Side-chain replacements in a minibinder against a DsrE family protein

Target, a DsrE family protein from Nitrobacteraceae, or possibly one domain of it: MRINRRRWFAFAGYGLAFAMPLAATLAVTAAPKEQKAPPRSHRLVLQINSDDPTTMRAVISTSVHLTKYYKAINEGFTVEIVGYNAGLHMFRADTSPVQDLLKVLRTTNPDIRFVICEATKMGMERNEGRPLSFVEGTTSAPNGPAYMIGLQEAGWSYIRS

Starting binder, 83 residues: EEDEDEEDEDEEDYIELIRTLAEQLFDYAEENFEELDEEERAENYDGDADDDAEFNALLYKLIKKLFGDSEELMDAFLEILRQ

The two are predicted to dock like this:
Amino acid sequence: MRINRRRWFAFAGYGLAFAMPLAATLAVTAAPKEQKAPPRSHRLVLQINSDDPTTMRAVISTSVHLTKYYKAINEGFTVEIVGYNAGLHMFRADTSPVQDLLKVLRTTNPDIRFVICEATKMGMERNEGRPLSFVEGTTSAPNGPAYMIGLQEAGWSYIRS
Amino acid sequence: EEDEDEEDEDEEDYIELIRTLAEQLFDYAEENFEELDEEERAENYDGDADDDAEFNALLYKLIKKLFGDSEELMDAFLEILRQ
């Protein structure tokens, strides 16, 4: 069922201002002391280091379902998927078997982030004798494993893929 | 033995992933209906269709833009969204 845009307006605001003058001055209730603690936030790093499409799908599935889970309980969640070694194929524009799924993820799950290992990229480019292109929305780190170590030392969780 | 059981679980996991993504894409389109593409929305509106028909046309264009080269994935998404 779709809601008509013009019926989304609410006009009650002006009447409420007169009905609740200084006696309802909620400056005390608006004080920060009554505010809830901010929701908990969770941070996950996942690796993809093989070119197996089943493993790539499992990494995506874990990321999507955890995002859905924490959203349902009103808690923050961020996940970074770090590709290195053969796992770099997950993000290559020419060889990725999950390229179309990644396109959807960029739209529907912006807190799922893709990180490529530059050391692996340079090795692949050297071995293949050409520059490589990657799916949109990837970022890079000079060394994927070192980047993952840094995240974990900063308090990010890790789950084996 | 184990390969066949593992393959069946992988297929079920993939179907559930596709279903979840389809639901998320539908929710995204619904939340961003007005902002997604006013020109495309206007192009598909013929004056006789209600808001649901216009929304479905915009959703189809969004899916096609994202999956344009993979008819198999696009058909799977559309089939799940019809349910």

The site lay mainly on two helical stretches of the target, one running from Thr54 to Lys68 and the other from Asp100 toward the loop residue Asn109. It offered nonpolar side chains, notably Ile60, Val64 and Val104, among polar and charged neighbors. The binder's first helix lay across both stretches, while its second and third helices reached the region around Asp100 and Val104. Every structure and binding outcome described here came from computation, and none was measured.

Round 1. Asp51Thr altered a position in the binder's second helix that only grazed the target's Ile3. With this replacement, the binder was predicted to bind the target about as before. It settled somewhat differently, and Thr51 found no lasting partner. The aspartate had probably contributed little, and the starting design remained the running best.

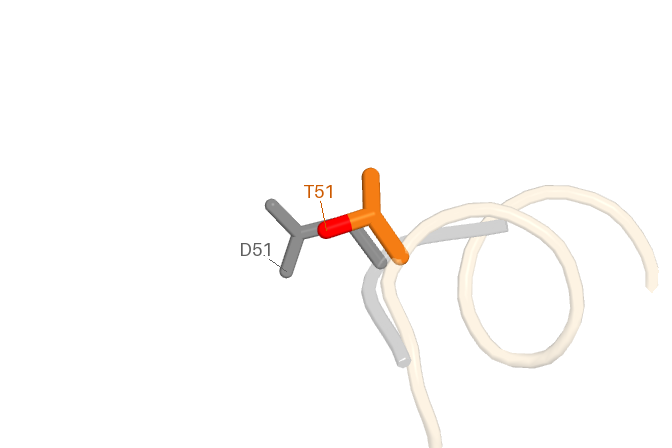
Asp51Thr, with the old binder laid onto the new pose and no target residue near enough to draw; in the close-ups, old side chains are gray, new ones orange and target residues blue. Dashes in these pictures mark polar contacts in a single prediction; the description keeps to bonds found in a majority of the models.

Round 2. Tyr28Gln and Phe33Met both fell in the first helix, where Tyr28 rested against the target's Thr107 and Phe33 made no regular contact. The modelled effect on binding, relative to the running best, was to reduce it. The variant could not be placed reliably on the target. Losing the rings may have cost interface packing or support within the binder, but neither replacement could be blamed individually. Both were discarded.

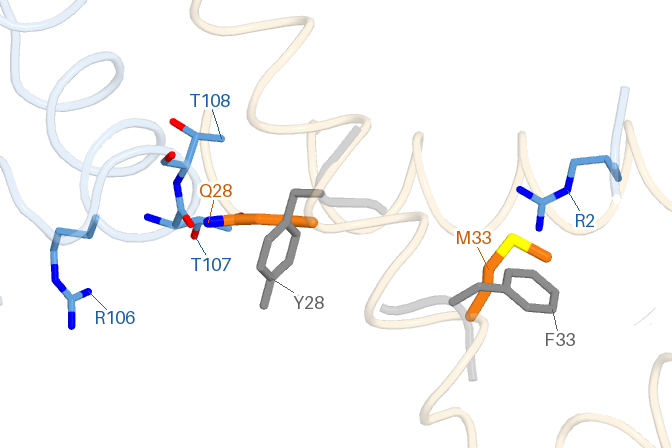
Tyr28Gln and Phe33Met, laid onto the earlier design's pose, with the target's Arg2, Arg106, Thr107 and Thr108.

Round 3. Leu21His changed a first-helix residue lying against the target's Val64 and Val104, while Phe77Arg changed a third-helix residue with no consistent target contact. Introducing the pair greatly decreased the predicted affinity. No dependable bound arrangement emerged, and the pair was dropped. A polar ring would be poorly compensated between valines, and arginine might have disturbed the binder's own packing, but the effects could not be separated.

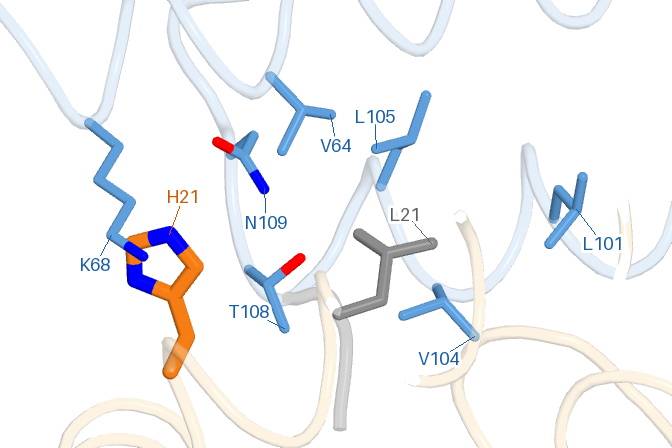
Leu21His, laid onto the earlier design's pose, with target residues including Val64, Leu101, Val104 and Leu105.

Round 4. Leu21Phe, made alone, again replaced the leucine that bridged the target's Val64 and Val104. The binder was now expected to bind far less readily. Its position on the target was again uncertain, and leucine was retained. Because phenylalanine is hydrophobic, nonpolar character alone appeared insufficient. A rigid, flat ring, whether of phenylalanine or histidine, probably fitted poorly in a space suited to leucine.

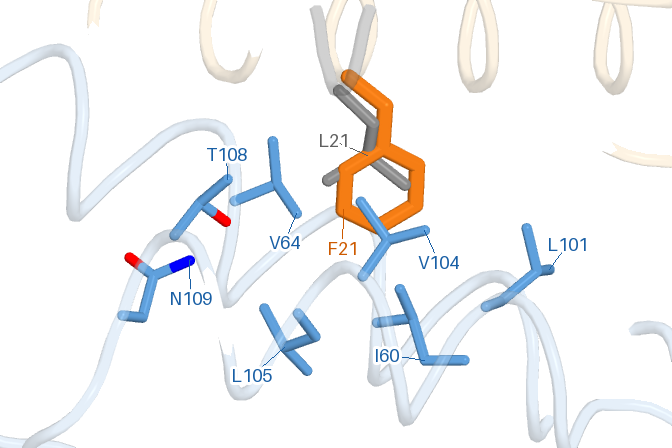
Leu21Phe with target residues including Ile60, Val64, Val104 and Leu105.

Round 5. Glu34Asp shortened a first-helix side chain with no regular target contact, and Ser70Asp changed a loop residue that brushed the target's Asp100. The pair did essentially nothing to predicted binding. Asp34 stayed uninvolved, while Asp70 lay against Asp100, bringing like charges together. The binder also moved, and its Leu21 reached the target's Leu105, which may have offset the repulsion. Neither replacement was kept.

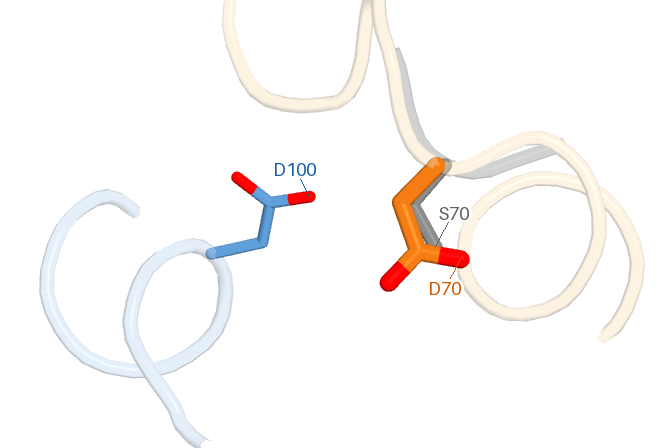
Ser70Asp with the target's Asp100.

Round 6. Leu25Asn and Phe33Tyr were made in the first helix, where Leu25 leaned on the target's Thr108 and Phe33 had no stable target partner. Introducing them decreased the computed affinity. Asn25 only skimmed the target's Val104 and Thr108, and Tyr33 remained unengaged. In the adjusted complex, the binder's Tyr14, Leu21 and Tyr28 gained contacts with Leu101, Leu105 and Thr108, respectively. A small polar amide probably covered this patch less well than leucine, although Tyr33 could have contributed. The running best was unchanged.

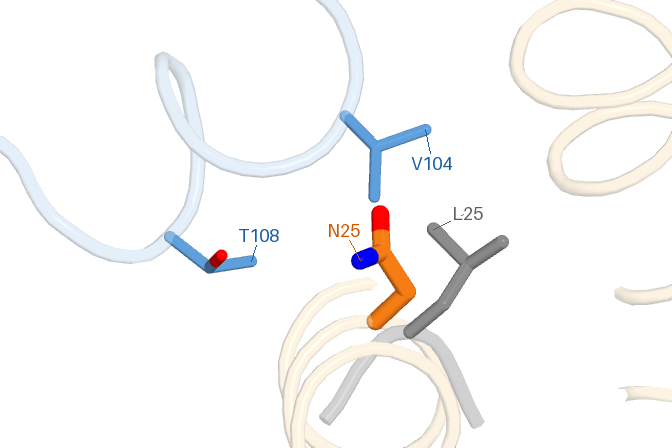
Leu25Asn with the target's Val104 and Thr108.

Round 7. Phe67Val replaced a second-helix ring that touched the target's Asp100 and Val104. With valine there, the binder was predicted to bind more readily. Val67 kept the Asp100 contact but no longer reached Val104, and the binder repositioned itself. The contacts alone did not explain the gain, though removing bulk may have let the neighboring helices seat better. This variant became the running best.

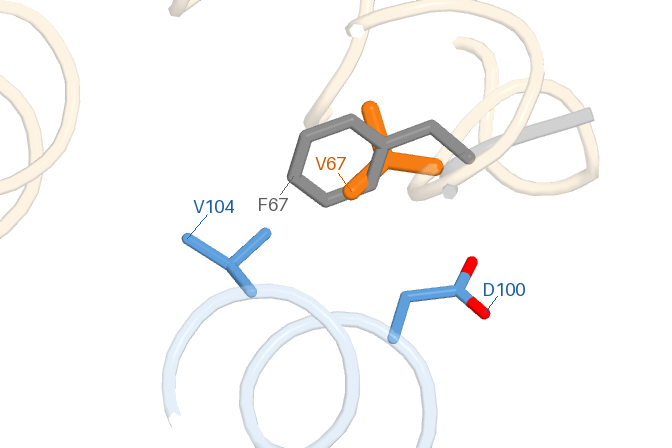
Phe67Val with the target's Asp100 and Val104.

Round 8. Glu23Leu replaced a first-helix glutamate that formed a salt bridge with the target's Lys68, and Phe55Tyr added a hydroxyl to a second-helix ring without a persistent target contact. Relative to the running best, the variant reduced modelled binding. Neither new residue engaged the target consistently. As the binder moved, its Ser70 met Asp100 and its Leu73 met Val104, but Leu66 left Val104, Val67 left Asp100, and Gln24 lost a hydrogen bond to Thr108. The missing salt bridge was a plausible cause, though not an isolated one, and the pair was set aside.

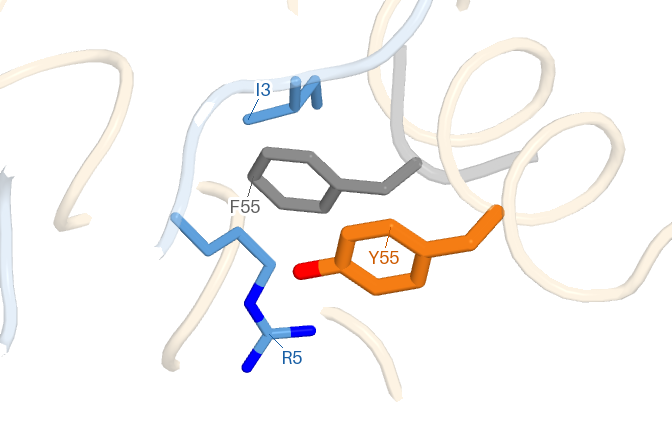
Phe55Tyr with the target's Ile3 and Arg5.

Round 9. Leu73Arg changed a third-helix residue nestled against the target's Asp100 and Leu101. Introducing it sharply decreased the predicted affinity. The complex could no longer be modelled with confidence, so leucine stayed. Although arginine can pair with aspartate, this position probably needed a compact nonpolar group beside Leu101. A nearby opposite charge was no guarantee of a useful salt bridge.

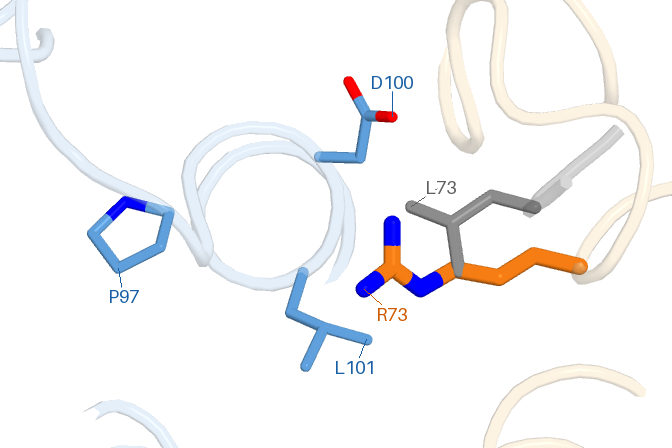
Leu73Arg with the target's Pro97, Asp100 and Leu101.

Round 10. Leu59Phe enlarged a second-helix residue in contact with the target's Ile3, and Asp69Asn neutralized a loop residue at the fringe of Asp100 and Lys103. The resulting binder was expected to bind less readily. Phe59 had no lasting contact, and Asn69 only grazed Asp100. A rearrangement brought the binder's Asn56 to Trp8 and Ser70 to Asp100, and gave Lys65 a backbone hydrogen bond with Lys103, but it separated Leu66 from Val104 and Val67 from Asp100. The lost packing may have outweighed those gains, and neither replacement was carried forward.

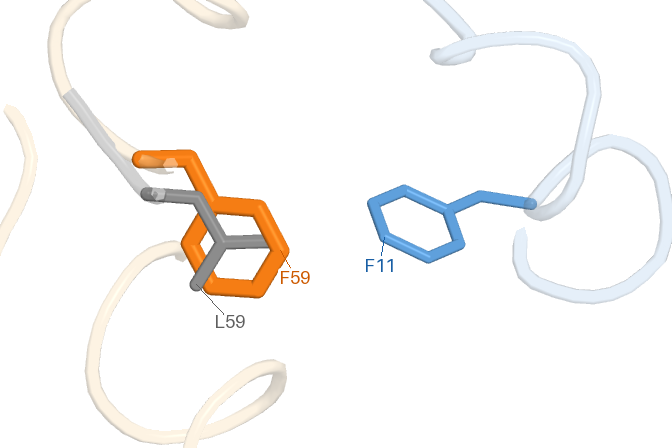
Leu59Phe, with the old binder laid onto the new pose, and the target's Phe11.

Round 11. Glu16Asp shortened a first-helix side chain that made only glancing contact with the target's His65. Its effect on computed binding was essentially nil. Asp16 did form a hydrogen bond to His65, but such bonds at an exposed edge compete with water and often yield little. The running best kept Glu16.

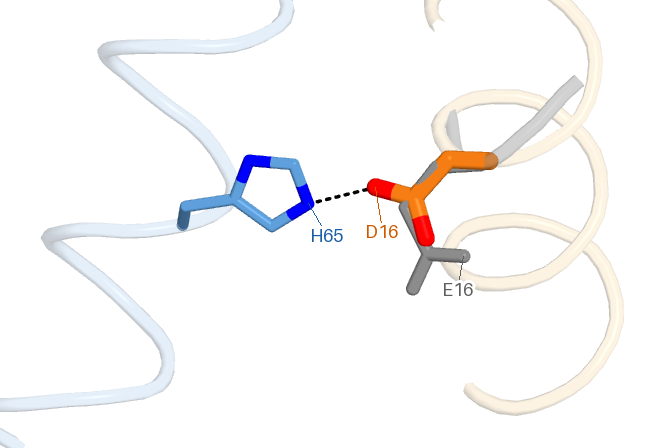
Glu16Asp with the target's His65.

Round 12. Tyr14Phe removed the hydroxyl from a first-helix ring lying against the target's Arg57, while Asp69Lys reversed the charge of the loop residue bordering Asp100 and Lys103. Together they left the predicted affinity about the same. Phe14 still met Arg57, and Lys69 only skirted Asp100. The hydroxyl and the loop charge both seemed dispensable, unless their effects cancelled, which also made Leu59Phe the likelier cause of the loss in round 10. The pair was not adopted.

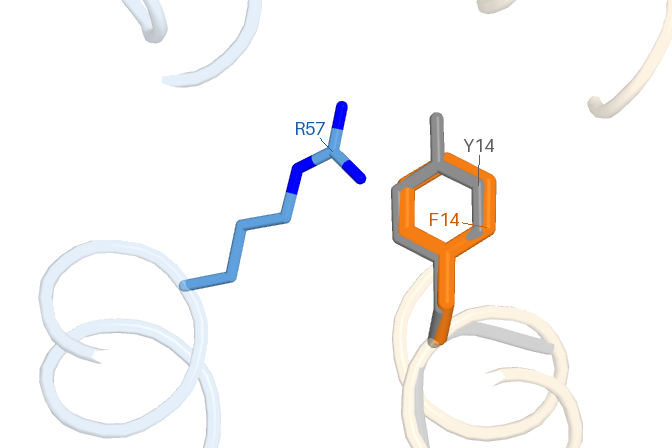
Tyr14Phe with the target's Arg57.

Round 13. Tyr28Val replaced the first-helix ring that rested on the target's Thr107. The binder was predicted to bind much as before. Val28 preserved that contact, and a change in seating brought the binder's Glu34 against the target's Trp8. An aromatic ring thus appeared unnecessary here, with a smaller nonpolar group sufficing. Tyr28 nevertheless remained in the running best.

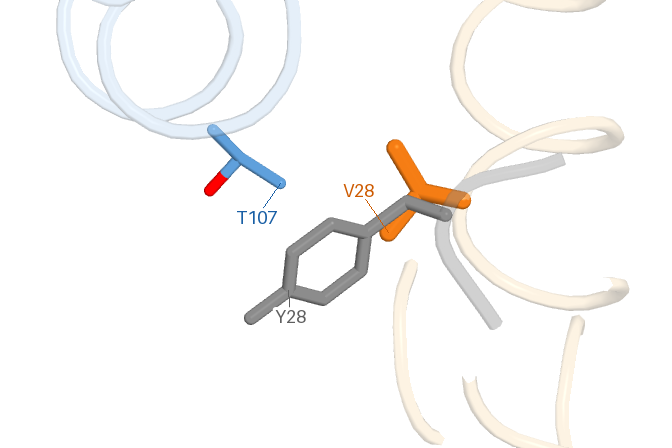
Tyr28Val with the target's Thr107.

Round 14. Phe26Ile, in the first helix, and Asn56Asp, in the second, both faced the target's N-terminal segment, where Phe26 touched Ile3 and Arg5, and Asn56 touched Ile3. Their modelled effect on binding was to improve it. In a realigned complex, Ile26 lay against the target's Trp8 and Phe9. Asp56 kept the Ile3 contact, hydrogen-bonded to its backbone and formed a salt bridge with Arg5. The binder's Asp52 also engaged Arg5, through packing and a backbone hydrogen bond, although its Arg19 came near the similarly charged Arg7. Better matching of both charge and nonpolar surface probably helped, but the credit could not be divided. Both replacements entered the running best.

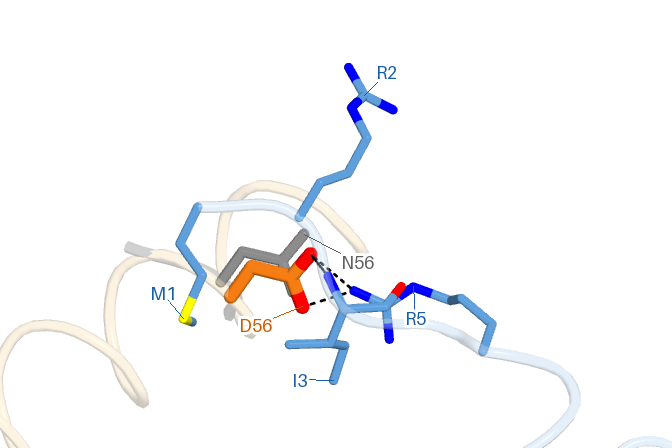
Asn56Asp with the target's Met1, Arg2, Ile3 and Arg5.

Round 15. Ala49Glu placed a charge in a binder loop that had no regular contact with the target. Introducing it left the expected affinity essentially unchanged. Glu49 found no partner either, presumably remaining in solvent, and it was not retained.

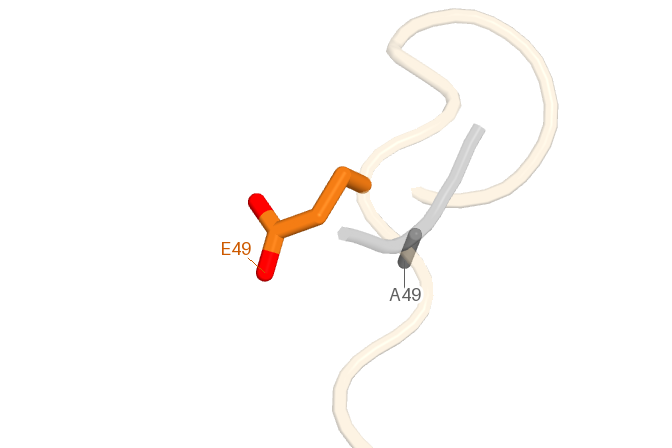
Ala49Glu, with the old binder laid onto the new pose and no target residue near enough to draw.

Round 16. Leu25Val shortened a first-helix residue that by then covered the target's Val104 and Thr108. The binder was now predicted to bind far less readily. Val25 scarcely reached Thr108, the binder's Leu21 lost Val104 and Leu105, and its Gln24 lost the hydrogen bond to Thr108. A new hydrogen bond from Ser70 to Asp100 did not make up for this. Together with the asparagine variant, the result suggested that leucine's nonpolar reach held this region in place. The replacement was rejected.

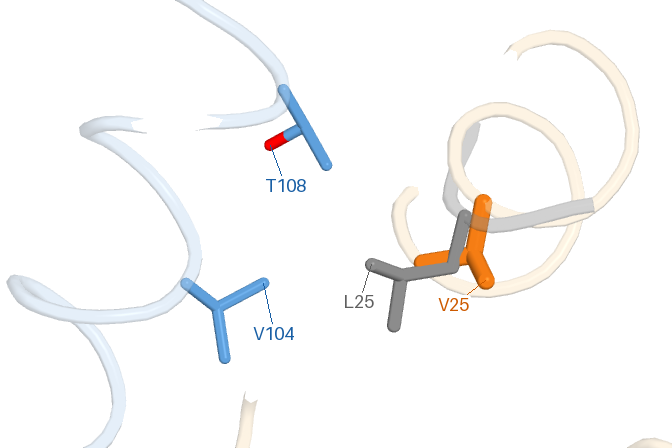
Leu25Val with the target's Val104 and Thr108.

The best design overall was that of round 14, carrying Phe26Ile, Asn56Asp and Phe67Val. Its interface was modelled with confidence, and its predicted binding was far better than that of the starting design.

Final binder: EEDEDEEDEDEEDYIELIRTLAEQLIDYAEENFEELDEEERAENYDGDADDDAEFDALLYKLIKKLVGDSEELMDAFLEILRQ

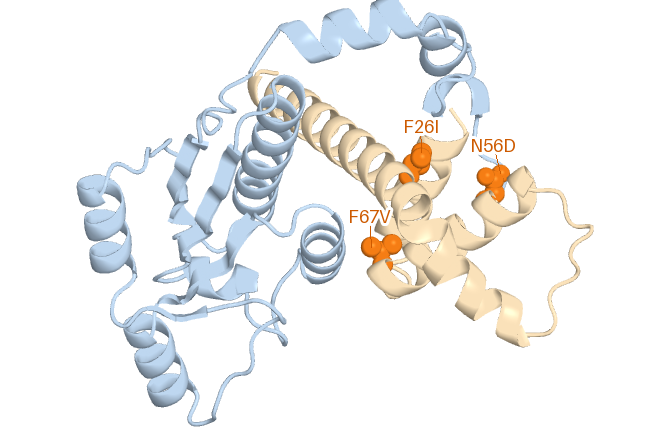
The whole final complex, with the target in pale blue, the binder in pale orange and the side chains that differ from the start as orange spheres.

Taken together, the predictions favored leucines at three binder positions: 21, against the target's Val64, Val104 and Leu105; 25, against Val104 and Thr108; and 73, against Asp100 and Leu101. They preferred valine to phenylalanine at 67. At the target's N-terminal segment, they favored the combination of a branched nonpolar residue at 26, facing Trp8 and Phe9, and an acidic residue at 56, facing Arg5. Evidence from paired replacements also supported keeping Glu23 opposite Lys68 and Leu59 beside Ile3. The binder's Leu17, Thr20 and Gln24 supplied further packing and hydrogen bonds but were never varied, while positions 16, 28, 49 and 51 each tolerated a replacement with no predicted gain. The changes to avoid, by these predictions, were a ring at 21, a shorter side chain at 25 and an arginine at 73.